# Reshaping a minibinder for a zinc D-Ala-D-Ala carboxypeptidase

The target was a zinc D-Ala-D-Ala carboxypeptidase from Bacillota, or possibly one domain of it.

Target sequence: MLCVKLAKEGQKLSEHFQAKEFACSCCGMVLVHPELLRKLEALRNVVGAPVYITSGYRCPDHNRACGGVENSYHTFGMAADIYSDEKNVNELAEIAENVGFDGIGIYPGQGFVHVDVRGYQDRWEG

Starting binder: MSREEKRRIIRELIEEMIEDGSDLEALNFAINNSPIPLYDAIKDMLKERGFDPDSFISFEEFVEIFKEVLKEIEEEAQ

Co-folded model of the target and the binder:
């Protein structure tokens, strides 16, 4: 069930994640698919330390401004770009694989991993 | 299916979204500023209930009905 919120300071979505962490930087809207949140919590528990979200929901305008592809899973609340101080991008991607994320993209030059719940497996390096 | 039947089903889906943690204010913002992901989410919910989402409601009718229902829910909460 898609969760639709306006991000407010301190509003929690789950044990380790707040609404603000997923918010579109241009409009403050949060769209979060429950499978994304559930798998992010599973990944967070395996990492055992904070997992940072550099990009969560992107509204269509923001996605276009960032050079994102039309209908990116970020625009549907189904994707997050993440990093960890305790796990490098390869380690983080392996954890993402093991907790069952569908789309996993490694961006070593930018220092993050894209994870999503698209419903079919896709693997890439950006 | 009649407009009233579609409206009743859409209202049930909106109430389900609110029960699952969506904010009424945010749903109003979304329908006015990011309606396409919302329409796709509603189509997924319709599919789960056994409807053919592509024949159930057009995008234009969806936006109209969604806004009407949100206004009703807001007025009922006053």
């Amino acid at each position: 069930m898609l969760c639709v919120k306006l991000a407010k300071e301190g509003q929690k979505l789950s044990e380790h994640f707040q609404a603000k962490e997923f918010a579109c930087s241009c409009c403050g809207m949060v769209l979060v698919h429950p499978e994304l949140l559930r798998k992010l919590e599973a990944l967070r528990n395996v990492v055992g330390a904070p997992v940072y979200i550099t990009s969560g929901y992107r509204c269509p305008d923001h996605n276009r401004a960032c050079g994102g592809v039309e209908n990116s899973y970020h625009t549907f609340g189904m994707a997050a770009d993440i990093y960890s101080d305790e796990k490098n991008v390869n380690e983080l991607a392996e954890i993402a694989e093991n907790v069952g994320f569908d789309g996993i993209g490694i961006y070593p030059g930018q220092g993050f991993v894209h994870v999503d719940v698209r419903g079919y497996q896709d693997r890439w390096e950006g | 299916m009649s407009r009233e039947e579609k409206r009743r089903i859409i209202r049930e889906l909106i109430e389900e979204m609110i029960e699952d943690g969506s904010d009424l204010e945010a749903l109003n913002f979304a329908i006015n500023n990011s309606p396409i992901p919302l329409y796709d989410a509603i189509k997924d919910m319709l599919k789960e209930r056994g409807f053919d989402p592509d024949s159930f409601i057009s995008f234009e009718e969806f936006v109209e009905i969604f806004k009407e229902v949100l206004k009703e829910i807001e007025e009922e909460a006053q």

All structures and effects on binding below were computed, so they are plausible predictions rather than measurements.

## Helix 3 and the contacts around target Val4

The first variant, Asp44Glu, lengthened an acidic side chain in binder helix 3 that had no consistent contact with the target. It was disfavored by the calculation, and the starting design remained the running best. No reliable binding arrangement emerged, and the contacts did not explain why so small a change mattered.

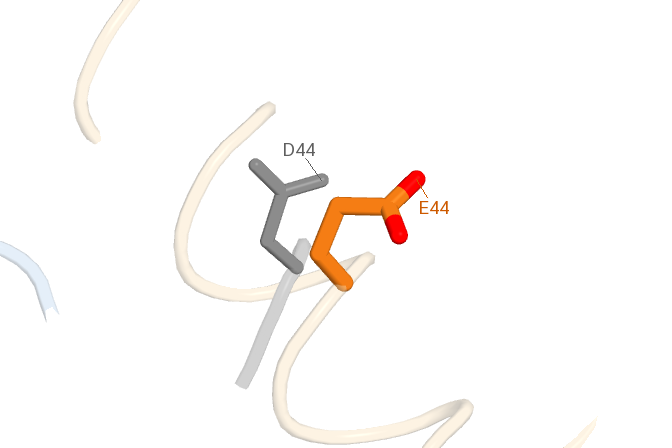
Asp44Glu, with the old side chain gray and the new one orange; target residues, blue in the close-ups, are too distant to appear here. Each close-up shows one of several predicted models, with close polar atoms joined by dashes; only those that persist from model to model count as bonds in the text.

Ser22Val+Met45Tyr changed a binder loop serine that touched target Val4 and hydrogen-bonded to its backbone, along with a helix 3 methionine that lay against target Met1. The pair was expected to hurt and was dropped. The binder's placement became uncertain. Valine lacks serine's hydroxyl, which suggested one cause, but either substitution could have been responsible.

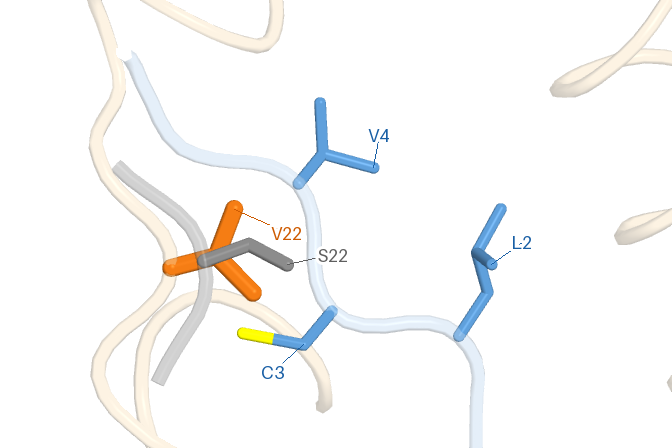
Ser22Val, overlaid on the earlier pose, with target Leu2, Cys3 and Val4.

In binder helix 2, Leu27Met replaced a leucine that rested on target Val4. This variant was expected to be a weaker binder and was set aside. It had no dependable position on the target. Perhaps flexible methionine made a less well-defined surface for Val4 than branched leucine did.

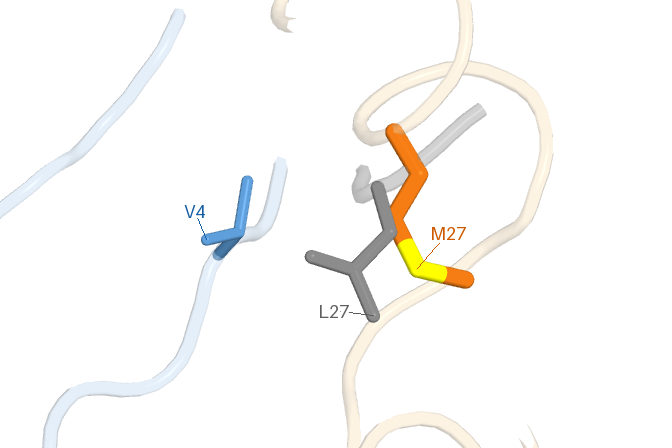
Leu27Met beside target Val4.

Leu38Val shortened a helix 3 side chain that only grazed target Val4. The substitution was predicted to destabilize the complex, so the leucine stayed. No clear binding mode was found. Since valine suits helices less well than leucine, the cost may have arisen within the binder itself.

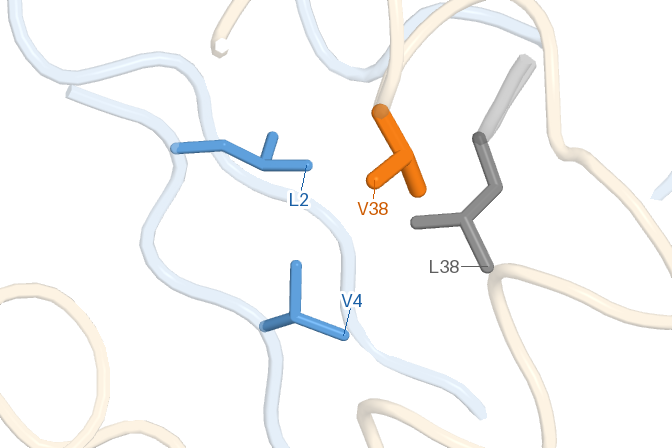
Leu38Val with target Leu2 and Val4.

Ala41Ser added a hydroxyl to a small helix 3 residue that sat against target Leu2. The calculation favored it, and it became the running best. Ser41 kept that contact and hydrogen-bonded to the Leu2 backbone, probably because it could reach a polar partner while adding little bulk. Elsewhere, binder Asp23 gained a hydrogen bond to the backbone of target Leu6 and binder Ile36 met target Phe76, while binder Phe29 lost touch with Leu6.

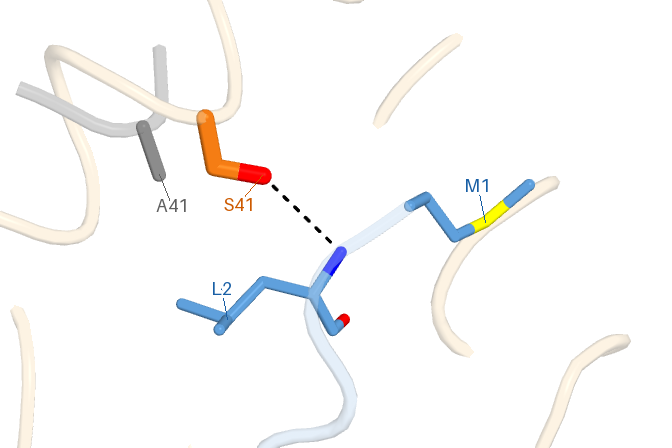
Ala41Ser next to target Met1 and Leu2.

On this background, Leu38Lys put a positive charge where the binder's leucine brushed target Val4. It was strongly disfavored by the calculation and was discarded. The variant could not be placed with confidence. With both valine and lysine faring poorly, Leu38 seemed to matter more than its faint contact suggested, possibly as hydrophobic support for neighboring residues.

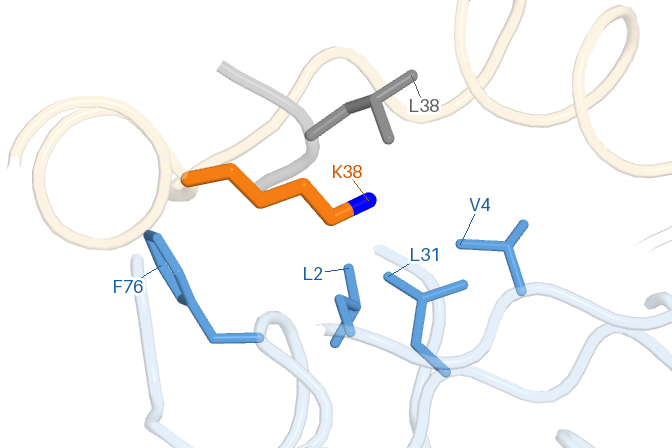
Leu38Lys, superimposed on the earlier pose, with target Leu2, Val4, Leu31 and Phe76.

Ser22Lys+Ala26Ser replaced the loop serine bonded to target Val4 and a helix 2 alanine nestled against target Val4, Lys5 and Met29. The result was expected to be a much weaker binder and was not kept. Its docking was unresolved. Losing the serine's short hydrogen bond could have been costly, as could burying a hydroxyl at position 26, but the effects were inseparable.

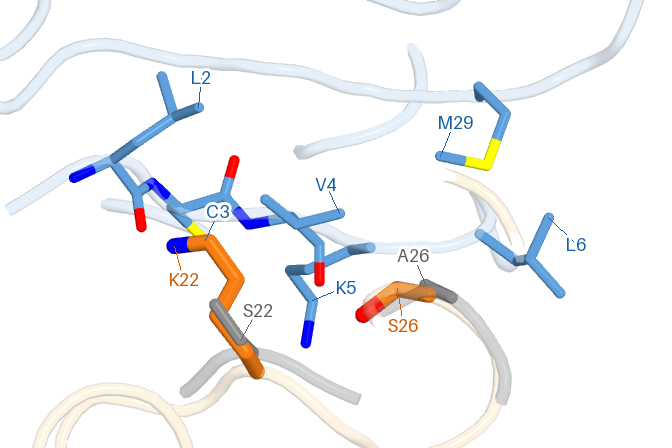
Ser22Lys+Ala26Ser, laid over the earlier pose, with target Leu2 through Leu6 and Met29.

Ser41Phe exchanged the binder serine that touched and hydrogen-bonded to target Leu2 for an aromatic residue. This was expected to hurt, and Ser41 was retained. No trustworthy complex emerged. Phenylalanine could not supply the side-chain hydrogen bond, and it was probably too large for a site that accommodated alanine and serine.

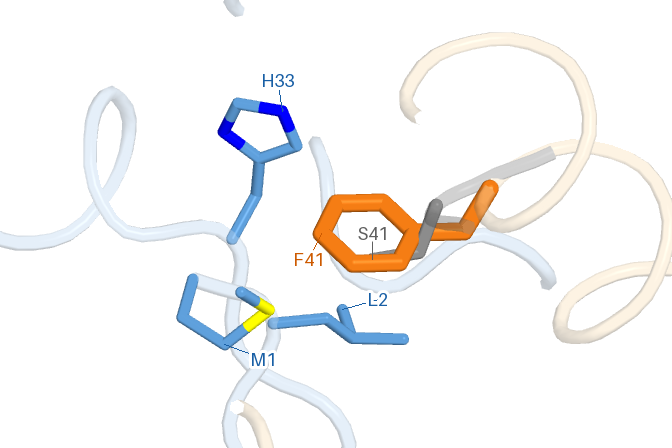
Ser41Phe among target Met1, Leu2 and His33.

## Target Met1 and the loop after binder helix 1

Met45Glu made the helix 3 residue lying against target Met1 acidic. It was predicted to stabilize the complex greatly and joined Ser41 in the running best. Glu45 still leaned on target Met1, and Leu13 in binder helix 1 now did too. Glutamate may have suited a partly exposed site, offering its carbon stem to Met1 and its charge to water, although the contacts hardly accounted for the size of the gain.

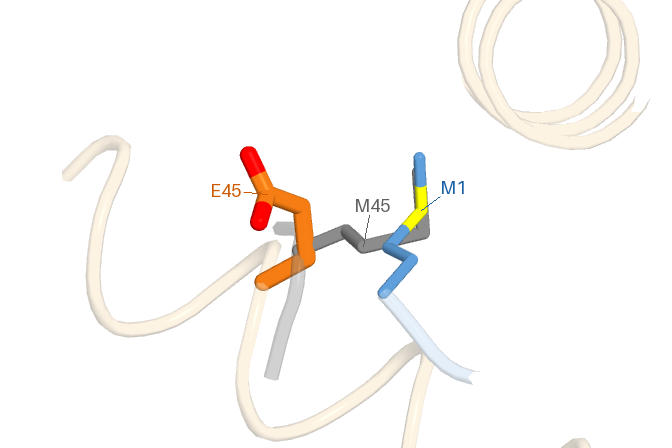
Met45Glu alongside target Met1.

Gly21Pro altered a binder loop glycine whose backbone hydrogen-bonded to target Lys5. The calculation was essentially indifferent, so the running best kept glycine. Pro21 made no lasting contact, binder Ser22 lost its hold on target Val4, and binder Asp23 lost its backbone bond to that residue. Meanwhile, binder Glu19 and Asp20 formed salt bridges with target Lys5 and Lys8, respectively, and binder Phe29 reached target Cys27. The gains apparently offset the losses.

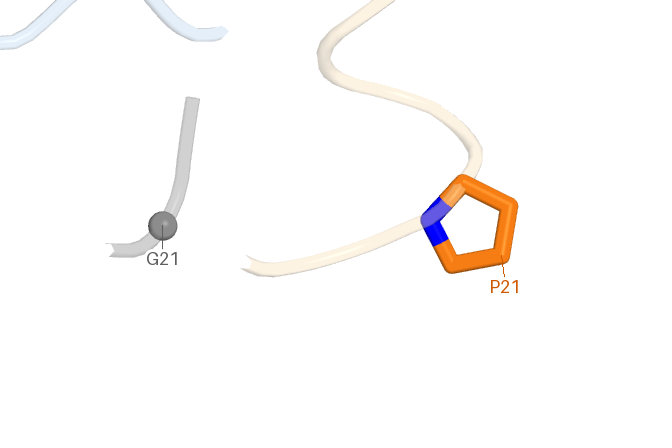
Gly21Pro, with the old binder overlaid on the new pose and no target residue near enough to draw.

Asp23Ile replaced a well-connected binder loop residue. Asp23 paired backbone to backbone with target Val4, lay against Lys5 and formed a salt bridge with it, and hydrogen-bonded to the Leu6 backbone. The substitution was predicted to destabilize the complex severely and was rejected. No convincing bound position remained, likely because isoleucine could reproduce neither the charge nor the side-chain hydrogen bonding of aspartate.

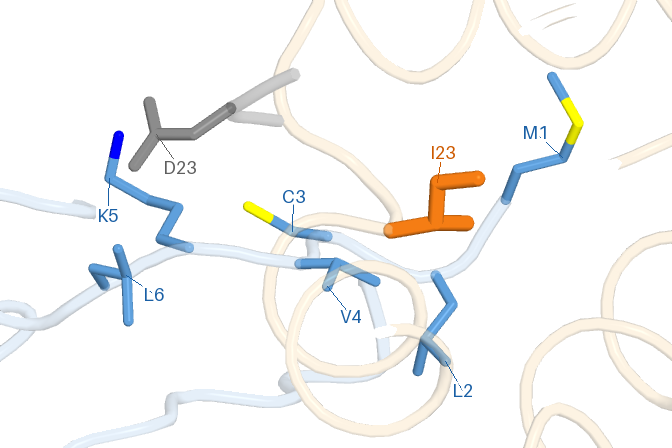
Asp23Ile, placed on the earlier pose, with target Met1 through Leu6.

In binder helix 1, Leu13Met swapped the leucine touching target Met1 for another hydrophobic residue. Predicted binding stayed about the same, and the running best was unchanged. Met13 made the same contact, suggesting that this site was not particular about the shape of a medium-sized nonpolar side chain.

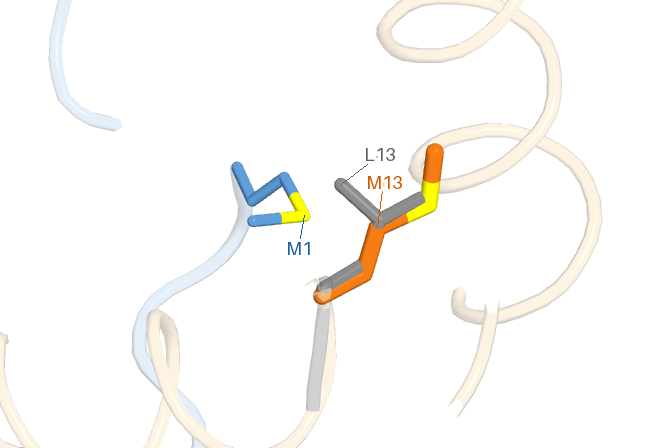
Leu13Met near target Met1.

## Helix 2 and the surface around target Leu31 and Phe76

Ala30Leu enlarged a helix 2 residue that by then made only glancing contact with target Val4 and Met29. The variant was expected to be a stronger binder and became the running best. Leu30 settled against both residues and also reached target Leu31. The longer side chain presumably filled space over this hydrophobic patch that alanine had left open.

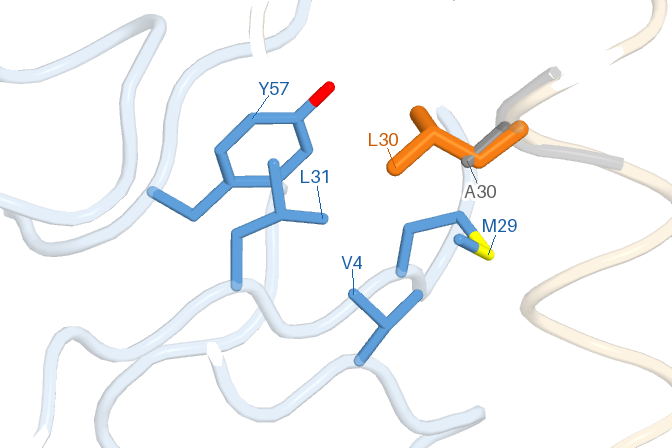
Ala30Leu with target Val4, Met29, Leu31 and Tyr57.

Ser34Arg+Asp44Glu combined a change to a binder loop serine touching target Pro60 with a return to Asp44, which still had no regular partner. The pair was favored by the calculation, and both substitutions were carried forward. Arg34 lay along target Pro60 and Thr75 and hydrogen-bonded to the Thr75 backbone, while Glu44 hydrogen-bonded to target His33. Binder Ser41 also regained close contact with target Leu2, which had lapsed along the way.

In exchange, binder Gly21, Leu30 and Asp40 lost their respective contacts with target Lys5, Met29 and Phe76. The longer side chains plausibly helped by reaching more distant polar partners, but neither could be credited alone. Asp44Glu by itself had been disfavored in the starting design, so its effect may have depended on context, or Arg34 may have outweighed a cost.

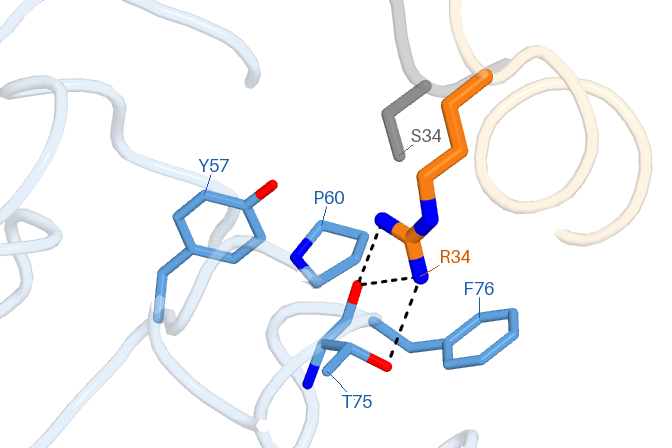
Ser34Arg with target Tyr57, Pro60, Thr75 and Phe76.

## The binder's N-terminal region and the contacts with target Val4, Lys5 and His33

Met1Arg changed the binder's own first residue, which had no persistent contact with the target. It was expected to hurt and was not adopted. Arg1 likewise found no partner, although the backbone of binder Gly21 recovered its hydrogen bond to target Lys5. These contacts offered no explanation for the decline.

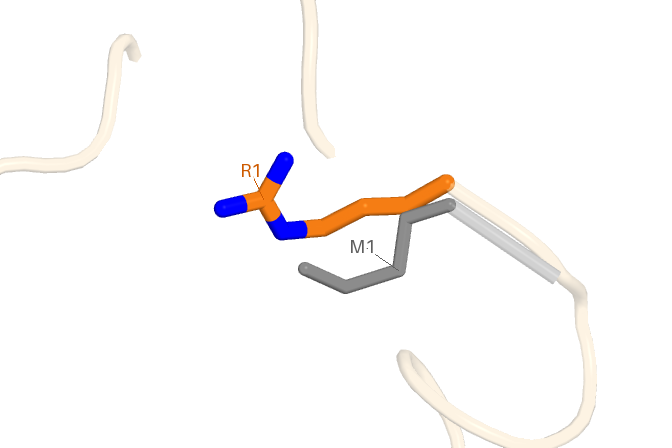
Binder Met1Arg, with no target residue close enough to show.

Ser22Met placed a long nonpolar side chain where the binder's serine touched target Val4 and bonded to its backbone. The calculation strongly disfavored it, and serine stayed. The binder no longer had a well-defined place on the target. Unlike the earlier valine and lysine variants, this one isolated position 22, and all three were consistent with a need for a small hydrogen-bonding residue there.

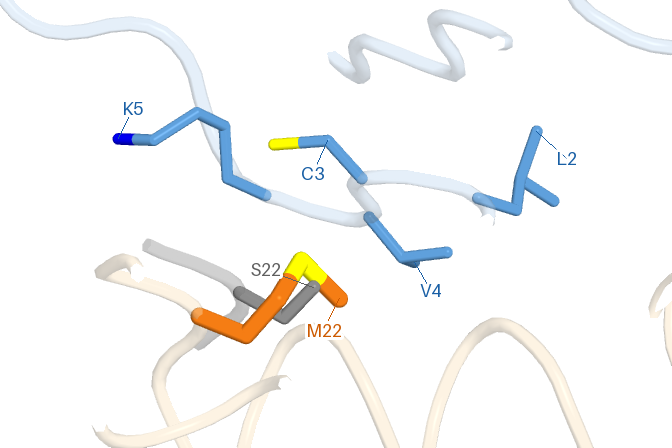
Ser22Met, superimposed on the earlier pose, with target Leu2, Cys3, Val4 and Lys5.

Asp20Glu extended a helix 1 residue that had touched target Met1 in the starting design but no longer did so reliably. It was expected neither to help nor to hurt and was left out. Glu20 only skimmed Met1, so keeping the charge at this peripheral site probably changed little.

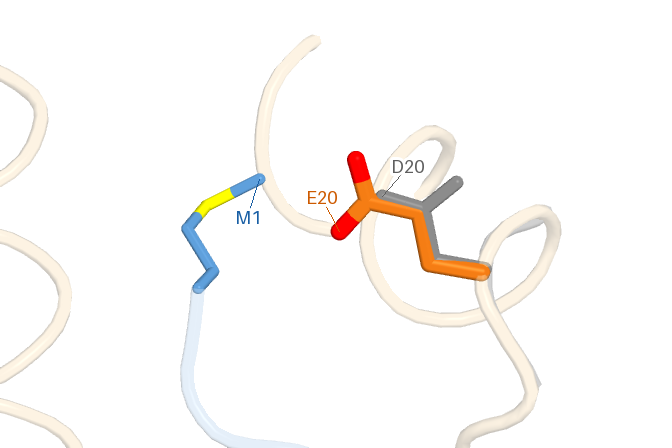
Asp20Glu and target Met1.

Ala26Asn+Glu44Phe replaced the binder alanine tucked against target Val4 and Lys5 and the glutamate bonded to target His33. This variant was expected to be a far weaker binder, and the running best stood. Asn26 kept alanine's contacts and added a hydrogen bond to the Lys5 backbone. Phe44 lay against target His33, Glu35 and Met78 but lacked the bond to His33. Crowding at position 26 or the lost polar interaction at 44 might have outweighed the new contacts, though the pair left the cause open.

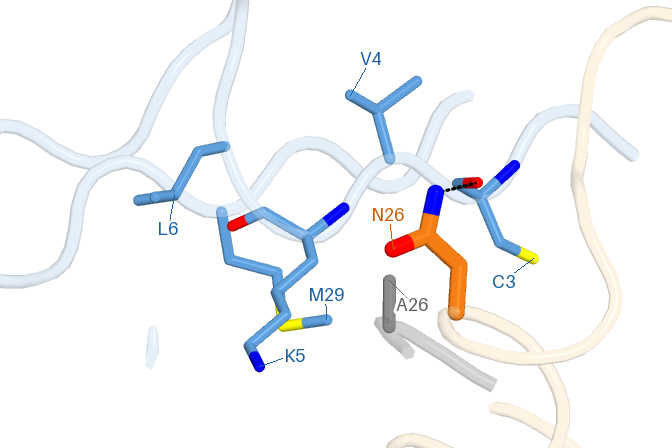
Ala26Asn with target Cys3, Val4, Lys5, Leu6 and Met29.

## The whole interface

The best design overall carried Ala30Leu+Ser34Arg+Ala41Ser+Asp44Glu+Met45Glu. It was expected to be a much stronger binder than the starting design, and its interface was modelled with confidence.

Final binder: MSREEKRRIIRELIEEMIEDGSDLEALNFLINNRPIPLYDSIKEELKERGFDPDSFISFEEFVEIFKEVLKEIEEEAQ

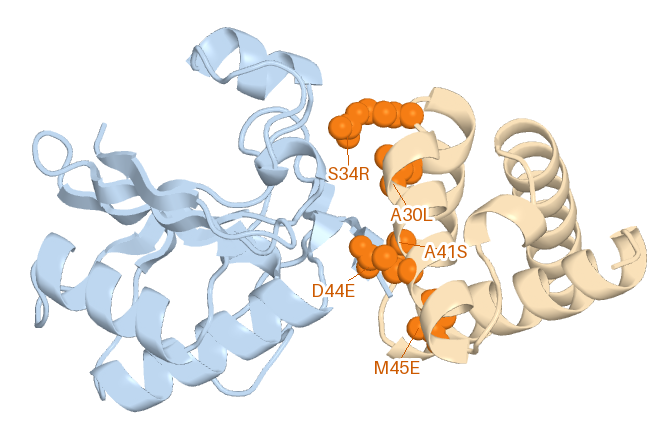
The final complex, with the target pale blue, the binder pale orange and the side chains that differ from the start shown as orange spheres.

## What this target wants from a binder

The predictions favored a binder that hydrogen-bonded to the backbone of the target's N-terminal segment through short polar residues: Ser41 to target Leu2, Ser22 to Val4, and Asp23 to Val4 and Leu6. Hydrophobic contacts flanked these bonds. Binder Ala26, Leu27 and Leu30 covered target Val4, with leucine preferred over alanine at position 30, where it also reached target Leu31. Binder Phe29 met target Met29, and Ile36 and Pro37 rested against target Phe76.

Toward the edges, the calculation favored long, charged side chains. Glutamate was much preferred to methionine at position 45, where it joined binder Leu13, Glu16 and Met17 around target Met1. Arg34 and Glu44, favored as a pair, reached target Thr75 and His33.

Similar residues were tolerated at binder positions 13 and 20. The predictions argued against large or nonpolar replacements for Ser22, Asp23 and Ser41, against methionine at 27, and against valine or lysine at 38. Arginine at the binder's first position was also disfavored, for no evident reason. Alanine remained the safest choice at 26, although its replacements were only tried alongside other substitutions.